Editing an antibody Fv against a Flavobacteriaceae histidine kinase

The starting design is an antibody Fv that sits on a largely helical patch of a Flavobacteriaceae histidine kinase, mainly through CDR-H3 and CDR-L2. All structures and outcomes here come from computation, and none has been tested experimentally.

Target: MSKHDFESAITKLISLKNSFDVFLKNNASQDSFEKIESDTEFGKAVAEIFNENKDNPNAKNLDFQYKKLIQIANDIQHLKTVNDNTLPDWLEDELEAVFKKIKDLLAILEKELN

Starting design: VH: EVQLVESGGGLVQPGGSLRLSCAASGYTSTDLDINWVRQAPGKGLEWVGWIDSLTGETTYAADFKRRFTFSLDTSKSTAYLQMNSLRAEDTAVYYCAKRHFLRFTKIGFLRVWGQGTLVTVSS VL: DIQLTQSPSSLSASVGDRVTITCSASQDVRSGLNWYQQKPGKAPKVLIYFANMLQSGVPSRFSGSGSGTDFTLTISSLQPEDFATYYCQQGYGDPWTFGQGTKVEIK

Co-folded model of the target and the binder:
């Protein structure tokens, strides 16, 4: 995997994080959630890394953390249909932890694979 | 917002059958889960079970699994509760309610309730 | 099945009183404990979901706390419209279950 692939992946992660921040701060709609799910650019990068490195524990964990992120987004969207943009602290904490883990795994994988 | 209206309650003899309806209106989501809850006169609330209005999946509390059947008419946005072999202890107000359930964290609650329909089982 | 035990089963209170109702679960339900208010002849209405989340439109005098097995509903200053029966309900384990209810009556 070239260095450009990981720089591109980090840029796509930042874009996804920004999309999440907009989603969390606005009165979310079904369209906003669909944009997060349809943002396949980072998801494509994760899939590419995983498919080329299926036996690598860190690549496996990256794929797992991305899937977990999407599950959390679905739960948040569902909660926003019943609430005025208030989230339980434990769900916000989990979201932040998953983003941090993904960032850390990309850094580890860049070092391991380049 | 979803509104729920139950109907079909009434007087029935022991051993009889009755079908309750839960009509949903204002529904625009594909994730609507219909739950049934009953309350005997002067008693507390008892969960009967649920049906996923989109997929048709069902779960029953154990006491009802053999005698009660949930079904769905998607063209009318209506869920049904078929009750068979009714007993006096089935006398209750029957509510339908929409569940909100978090798939990842696996917890939920009953947000929207209908007004209830009374079933009386008496000879 | 996960049993929920409410305490007290009933209470008498005056307008302005602080009211506390507890709910104990026989097993860990995490944050999946909800509180409902029911007035005679009416359907239940959710007040608090997921232990401490206030439902939109519910007055801020209602609050919930707890996690795991021990939960509390508090009404900080009881109002005339708060005289009702209150139920806890767990939405974590199948089957979902309710507490036996707590009737709050005017003194």
């Amino acid at each position: 995997m070239s260095k450009h692939d990981f720089e591109s992946a980090i840029t796509k992660l930042i874009s996804l994080k920004n999309s999440f921040d907009v989603f969390l701060k606005n009165n979310a709609s079904q369209d906003s959630f669909e944009k997060i799910e349809s943002d396949t650019e980072f998801g494509k990068a994760v899939a590419e890394i995983f498919n080329e490195n299926k036996d690598n524990p860190n690549a496996k964990n990256l794929d797992f953390q991305y899937k977990k992120l999407i599950q959390i987004a679905n739960d948040i969207q569902h909660l926003k249909t019943v609430n005025d943009n208030t989230l339980p602290d434990w769900l916000e904490d989990e979201l932040e932890a998953v983003f941090k883990k993904i960032k850390d795994l990309l850094a580890i994988l860049e070092k391991e694979l380049n | 917002e979803v509104q729920l209206v139950e109907s079909g309650g009434g007087l029935v003899q022991p051993g009889g059958s009755l079908r309750l309806s839960c009509a949903a209106s204002g529904y625009t989501s594909t994730d609507l889960d219909i739950n049934w809850v009953r309350q005997a006169p002067g008693k507390g609330l008892e969960w009967v079970g649920w049906i996923d209005s989109l997929t048709g999946e069902t779960t029953y509390a154990a006491d009802f699994k053999r005698r009660f059947t949930f079904s769905l008419d998607t063209s009318k946005s209506t869920a049904y509760l078929q009750m068979n072999s009714l007993r006096a202890e089935d006398t209750a107000v029957y509510y339908c309610a929409k569940r909100h359930f978090l798939r990842f964290t696996k917890i939920g609650f009953l947000r929207v309730w209908g007004q209830g329909t009374l079933v009386t089982v008496s000879s | 099945d996960i049993q929920l035990t409410q305490s007290p089963s009933s209470l008498s209170a005056s307008v302005g009183d602080r009211v506390t109702i507890t709910c104990s679960a026989s097993q860990d339900v995490r944050s999946g404990l909800n509180w409902y208010q029911q007035k005679p002849g009416k359907a239940p209405k959710v007040l608090i979901y997921f232990a401490n989340m206030l439902q939109s439109g519910v007055p801020s005098r209602f609050s919930g706390s707890g996690s795991g097995t021990d939960f509390t509903l508090t009404i900080s200053s009881l109002q005339p419209e708060d005289f009702a029966t209150y139920y806890c309900q767990q939405g974590y384990g199948d089957p979902w279950t309710f507490g036996q209810g707590t009737k709050v009556e005017i003194k």

Numbering is sequential along each chain. Antibody residues are marked VH or VL, and unmarked residues belong to the target.

In CDR-H3, the backbone of VH R103, F104 and T105 hydrogen-bonds to D75, while VH F104 lies against K68, Q71 and I72. VH L102 touches D75 and L79, VH T105 and I107 meet W90, and VH H100, F109 and R111 gather around V82. VL Y49 touches V82 and hydrogen-bonds to N83, VL F50 rests on L79, and VL M53 covers the T86, L87 and P88 loop. Each mutant is compared with the baseline, the best design up to that point.

1. What happens with VL F50W in CDR-L2? Prediction: a large loss of binding. The phenylalanine rests on L79, but with tryptophan the antibody has no reliable placement, so new contacts cannot be read. The larger ring may not fit this space. The starting design remains the baseline.

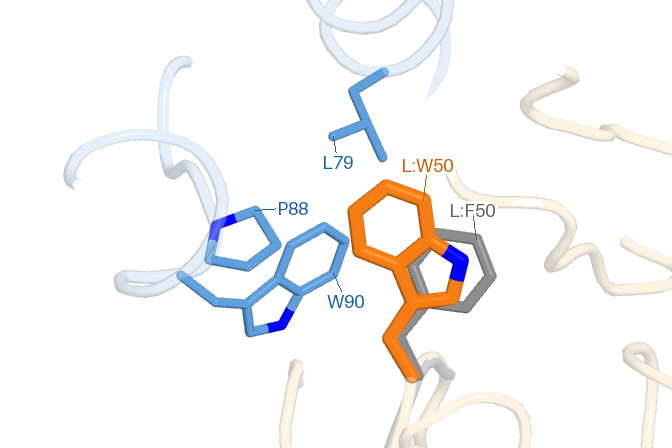
VL F50W overlaid on the baseline pose near L79, P88 and W90, with the old side chain gray, the new one orange and target residues blue. Throughout, dashed lines are the polar contacts of just the one model drawn; a bond that most other predictions lack is treated as absent in the text.

2. How does VH H100I in CDR-H3 fare? Prediction: binding strengthens. Histidine and isoleucine both contact V82, but a branched hydrocarbon plausibly suits that nonpolar valine better than a polar ring does. This mutant becomes the baseline.

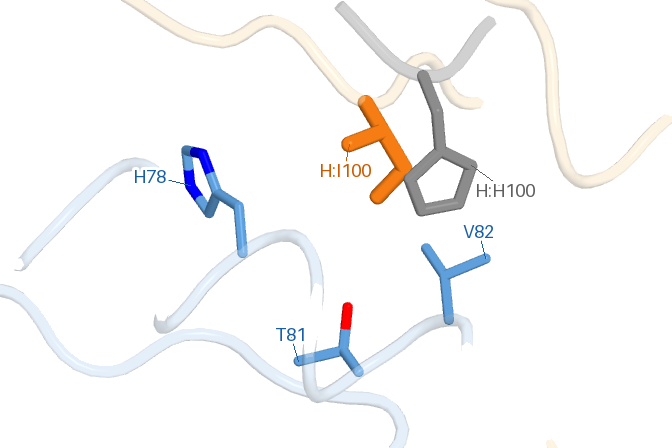
VH H100I beside H78, T81 and V82.

3. What comes of VH L102G with VH F104L? Prediction: the pair is expected to weaken binding sharply. In the baseline, VH L102 touches D75 and L79, and VH F104 spans K68, Q71, I72 and E94. The mutant finds no dependable pose. Removing one side chain and shrinking the other may leave the loop poorly supported, though their effects cannot be separated. Neither edit is kept.

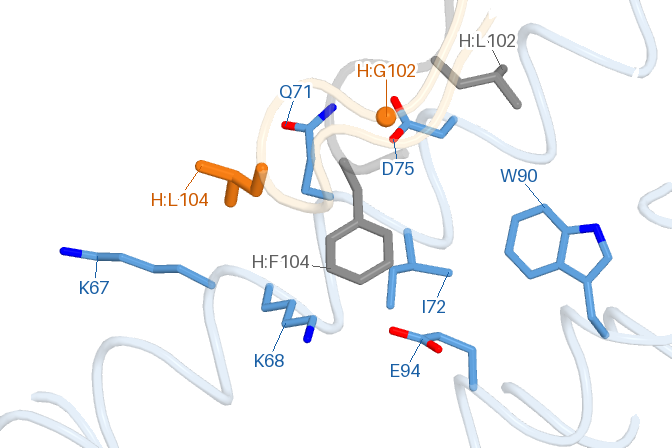
VH L102G and F104L near K68, Q71, I72, D75 and W90.

4. What about VH L102V, VH I107L and VL L54T together? Prediction: a large loss. Each position keeps its partners: D75 and L79 for VH V102, W90 for VH L107, and a backbone hydrogen bond to N83 for VL T54. However, VH T105 loses its backbone and side-chain hydrogen bonds to D75, while VH R103 picks up Q71. Even conservative edits may shift the loop, and the baseline stands.

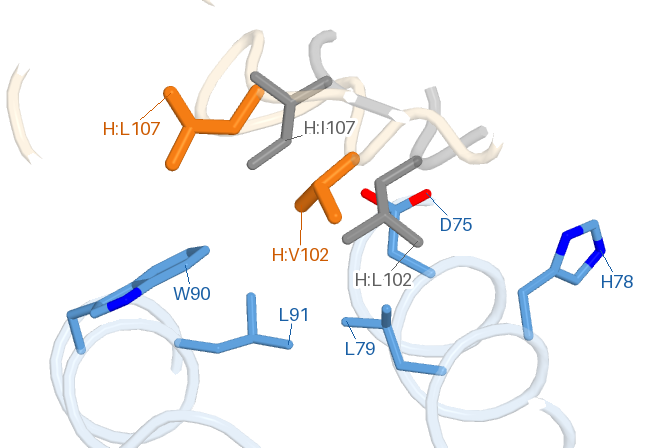
VH L102V and I107L near D75, H78, L79 and W90.

5. What does VH R111G do? Prediction: it weakens binding. Arginine lies against V82, probably through its hydrocarbon stem, whereas glycine makes no lasting contact. VH T105 also loses its side-chain hydrogen bond to D75, and VL S31 leaves W90. A new hydrogen bond from VH D31 to H78 apparently does not compensate, and the edit is dropped.

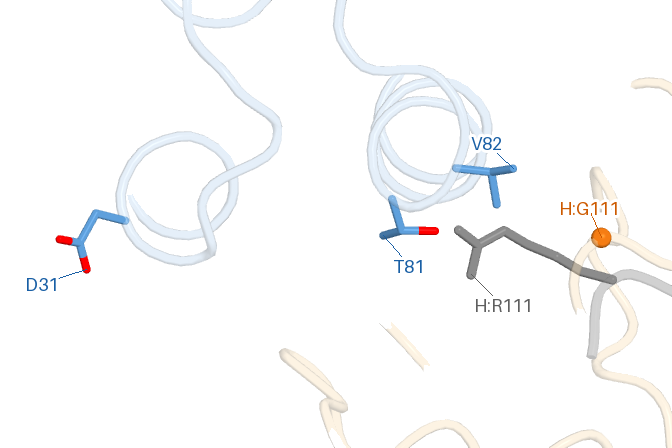
VH R111G near T81 and V82.

6. How do VH I100D, VH F104S and the framework edit VL Y49M combine? Prediction: binding is much weaker. VH D100 trades contact with V82 for a hydrogen bond to H78. VH S104 adds a side-chain hydrogen bond to D75 but no longer reaches K68 or E94. VL M49 still touches N83 but gives up that hydrogen bond and V82. Despite scattered new contacts, VH T105 also loses its bonds to D75. The new polar bonds seem a poor exchange for the lost packing, and the baseline is unchanged.

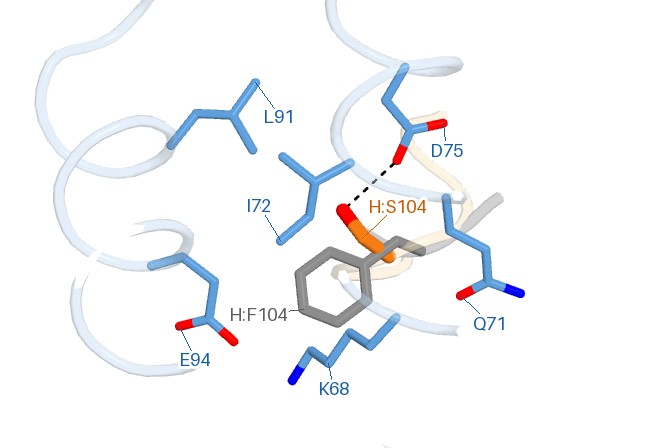
VH F104S near K68, Q71, I72, D75 and E94.

7. What follows from VH F104I with VH F109Q? Prediction: a steep loss of binding. VH I104 keeps K68, Q71, I72 and the backbone bond to D75, but loses E94. The polar VH Q109 lets go of V82. VH L102 now reaches W90, yet VH T105 again loses its hydrogen bonds to D75. Either missing aromatic ring could be responsible, and both edits are discarded.

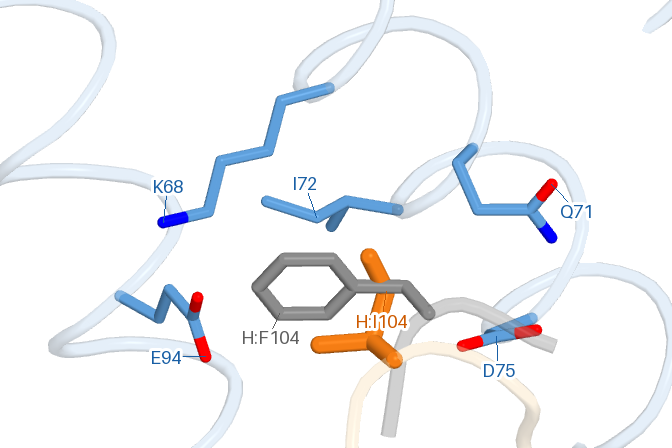
VH F104I near K68, Q71, I72, D75 and E94.

8. What is the effect of VH T105H with VH R111Y? Prediction: a gain in binding. VH H105 retains threonine's hydrogen bonds to D75 and its contact with W90, and also packs against D75 and E94 and hydrogen-bonds to E94. Its ring nitrogens may let it bridge these acidic residues. VH Y111 takes over arginine's contact with V82. Either edit may contribute, and both enter the baseline.

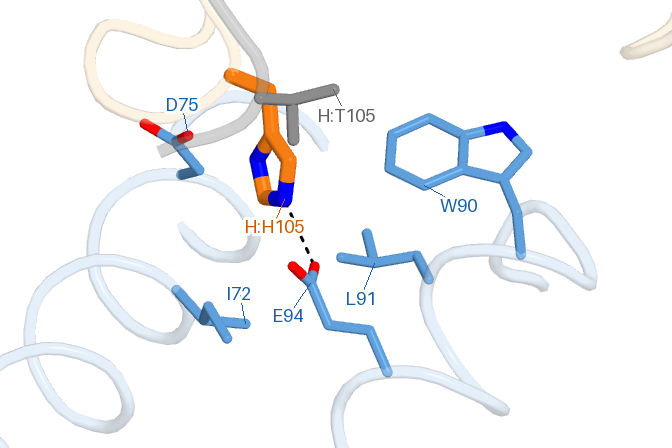
VH T105H among I72, D75, W90, L91 and E94.

9. Where do VH F104L, VH H105T and VH Y111L lead? Prediction: to a large loss. VH L104 and L111 keep the partners of the rings they replace. VH T105 holds only W90, without histidine's bonds to D75 and E94. Threonine does bond to D75 in earlier baselines, so the accompanying edits may be altering how the loop sits. None is carried forward.

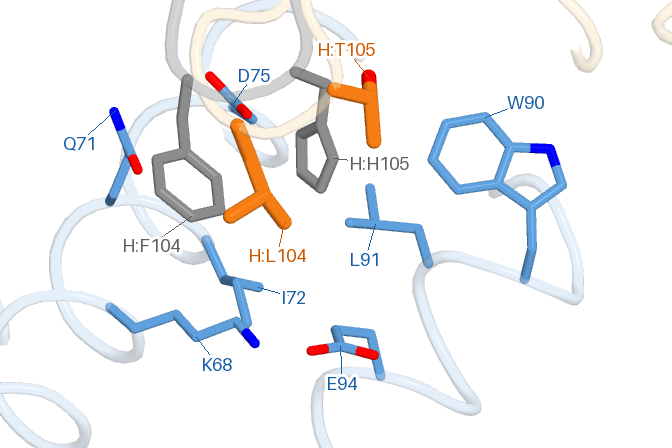
VH F104L and H105T near Q71, I72, D75, W90 and E94.

10. How does VH I100L fare alongside VH H105S? Prediction: the pair weakens binding. VH L100 stays on V82 but exchanges H78 for L79. VH S105 preserves the hydrogen bonds to D75 and the contact with W90, but seems too short to reach E94. That lost link is a plausible cause, though the leucine may also matter. The baseline holds.

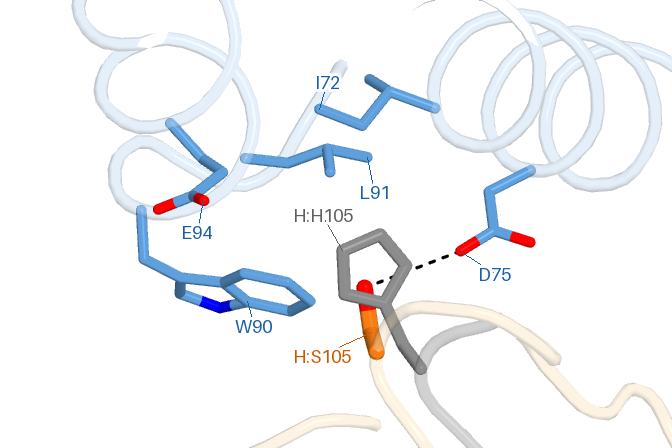
VH H105S near I72, D75, W90 and E94.

11. What does VH I107L do alone? Prediction: binding is essentially unchanged. Both side chains lie against W90, which appears to accept either branching pattern. This suggests that mutant 4 suffers from its other edits, although its baseline differs. Isoleucine stays.

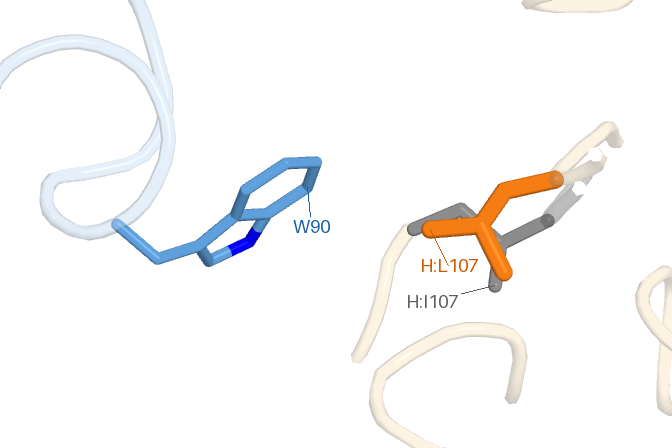
VH I107L beside W90.

12. What results from VH T58A in CDR-H2, VH L110M in CDR-H3 and VL Q55F in CDR-L2? Prediction: binding strengthens. Neither VH position has a lasting target contact before or after, and VL F55 only grazes V82, as the glutamine does. VH H105 gains contact with I72, but the contacts do not clearly explain the gain or single out an edit. All three join the baseline.

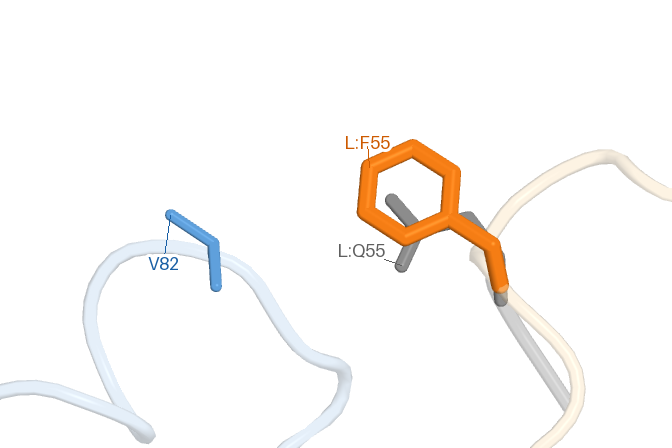
VL Q55F near V82.

13. What happens when VH L102H, VH F104Q and VL F50I are combined? Prediction: binding falls sharply. In the baseline, VH L102 meets D75, VH F104 meets K68, Q71 and I72, and VL F50 meets L79. The mutant cannot be placed with confidence. Added polarity in CDR-H3 or the missing ring at L79 could each be to blame. The edits are not kept.

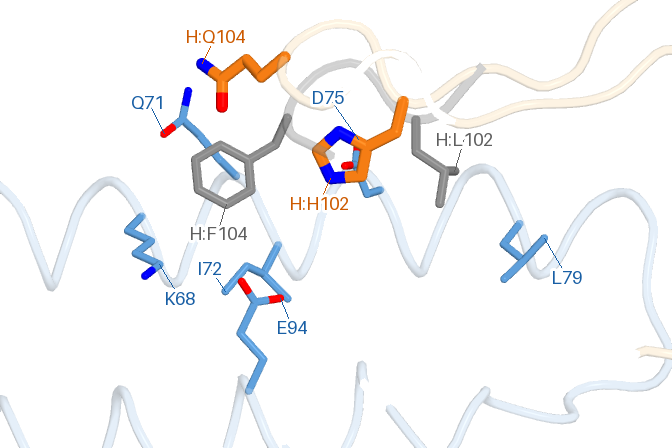
VH L102H and F104Q overlaid on the baseline pose near K68, Q71, I72, D75 and L79.

14. How does VH F104M fare by itself? Prediction: a large loss. Methionine still touches K68, Q71 and I72, but the position's backbone bond to D75 disappears. VH H105 also loses its bonds to D75 and its contact with I72, while VH L102 regains L79. The rigid phenyl ring probably holds the loop against D75 in a way that a flexible chain cannot. The baseline stays.

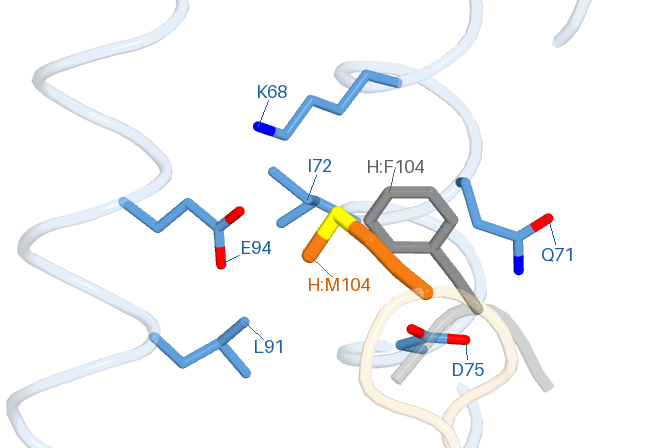
VH F104M near K68, Q71, I72, D75 and E94.

The best design overall is mutant 12, carrying VH T58A, H100I, T105H, L110M and R111Y, plus VL Q55F. Its interface is modelled with confidence, and it is predicted to bind far more strongly than the starting design.

Final design: VH: EVQLVESGGGLVQPGGSLRLSCAASGYTSTDLDINWVRQAPGKGLEWVGWIDSLTGEATYAADFKRRFTFSLDTSKSTAYLQMNSLRAEDTAVYYCAKRIFLRFHKIGFMYVWGQGTLVTVSS VL: DIQLTQSPSSLSASVGDRVTITCSASQDVRSGLNWYQQKPGKAPKVLIYFANMLFSGVPSRFSGSGSGTDFTLTISSLQPEDFATYYCQQGYGDPWTFGQGTKVEIK

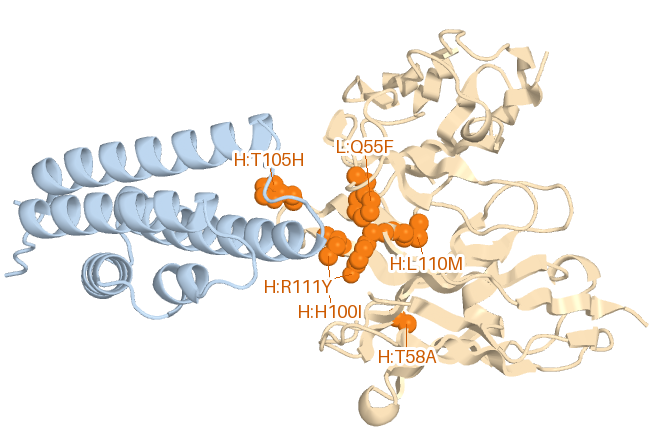
The final complex, with the target pale blue, the antibody pale orange and side chains that differ from the start as orange spheres.

The predictions favor a CDR-H3 whose backbone, from VH 103 to 105, hydrogen-bonds to D75. They favor phenylalanine at VH 104 against K68, Q71 and I72: every mutant replacing it fares far worse, though only methionine is tested alone. At VH 105, the favored designs have a histidine that reaches D75, E94 and W90. Around V82 they offer nonpolar surface, with isoleucine at VH 100 and tyrosine at VH 111, while W90 accepts isoleucine or leucine at VH 107. They also retain VH L102 beside D75, VL F50 on L79, VL Y49 at N83 and VL M53 over the T86 to P88 loop.

The predictions argue against tryptophan at VL 50 and glycine at VH 111. Less certainly, since these edits come in groups, they discourage smaller or polar side chains at VH 102 and trading packing on V82 for polar groups. Above all, they disfavor edits that loosen the loop's hydrogen bonds to D75, even when the edited residue keeps its own contacts.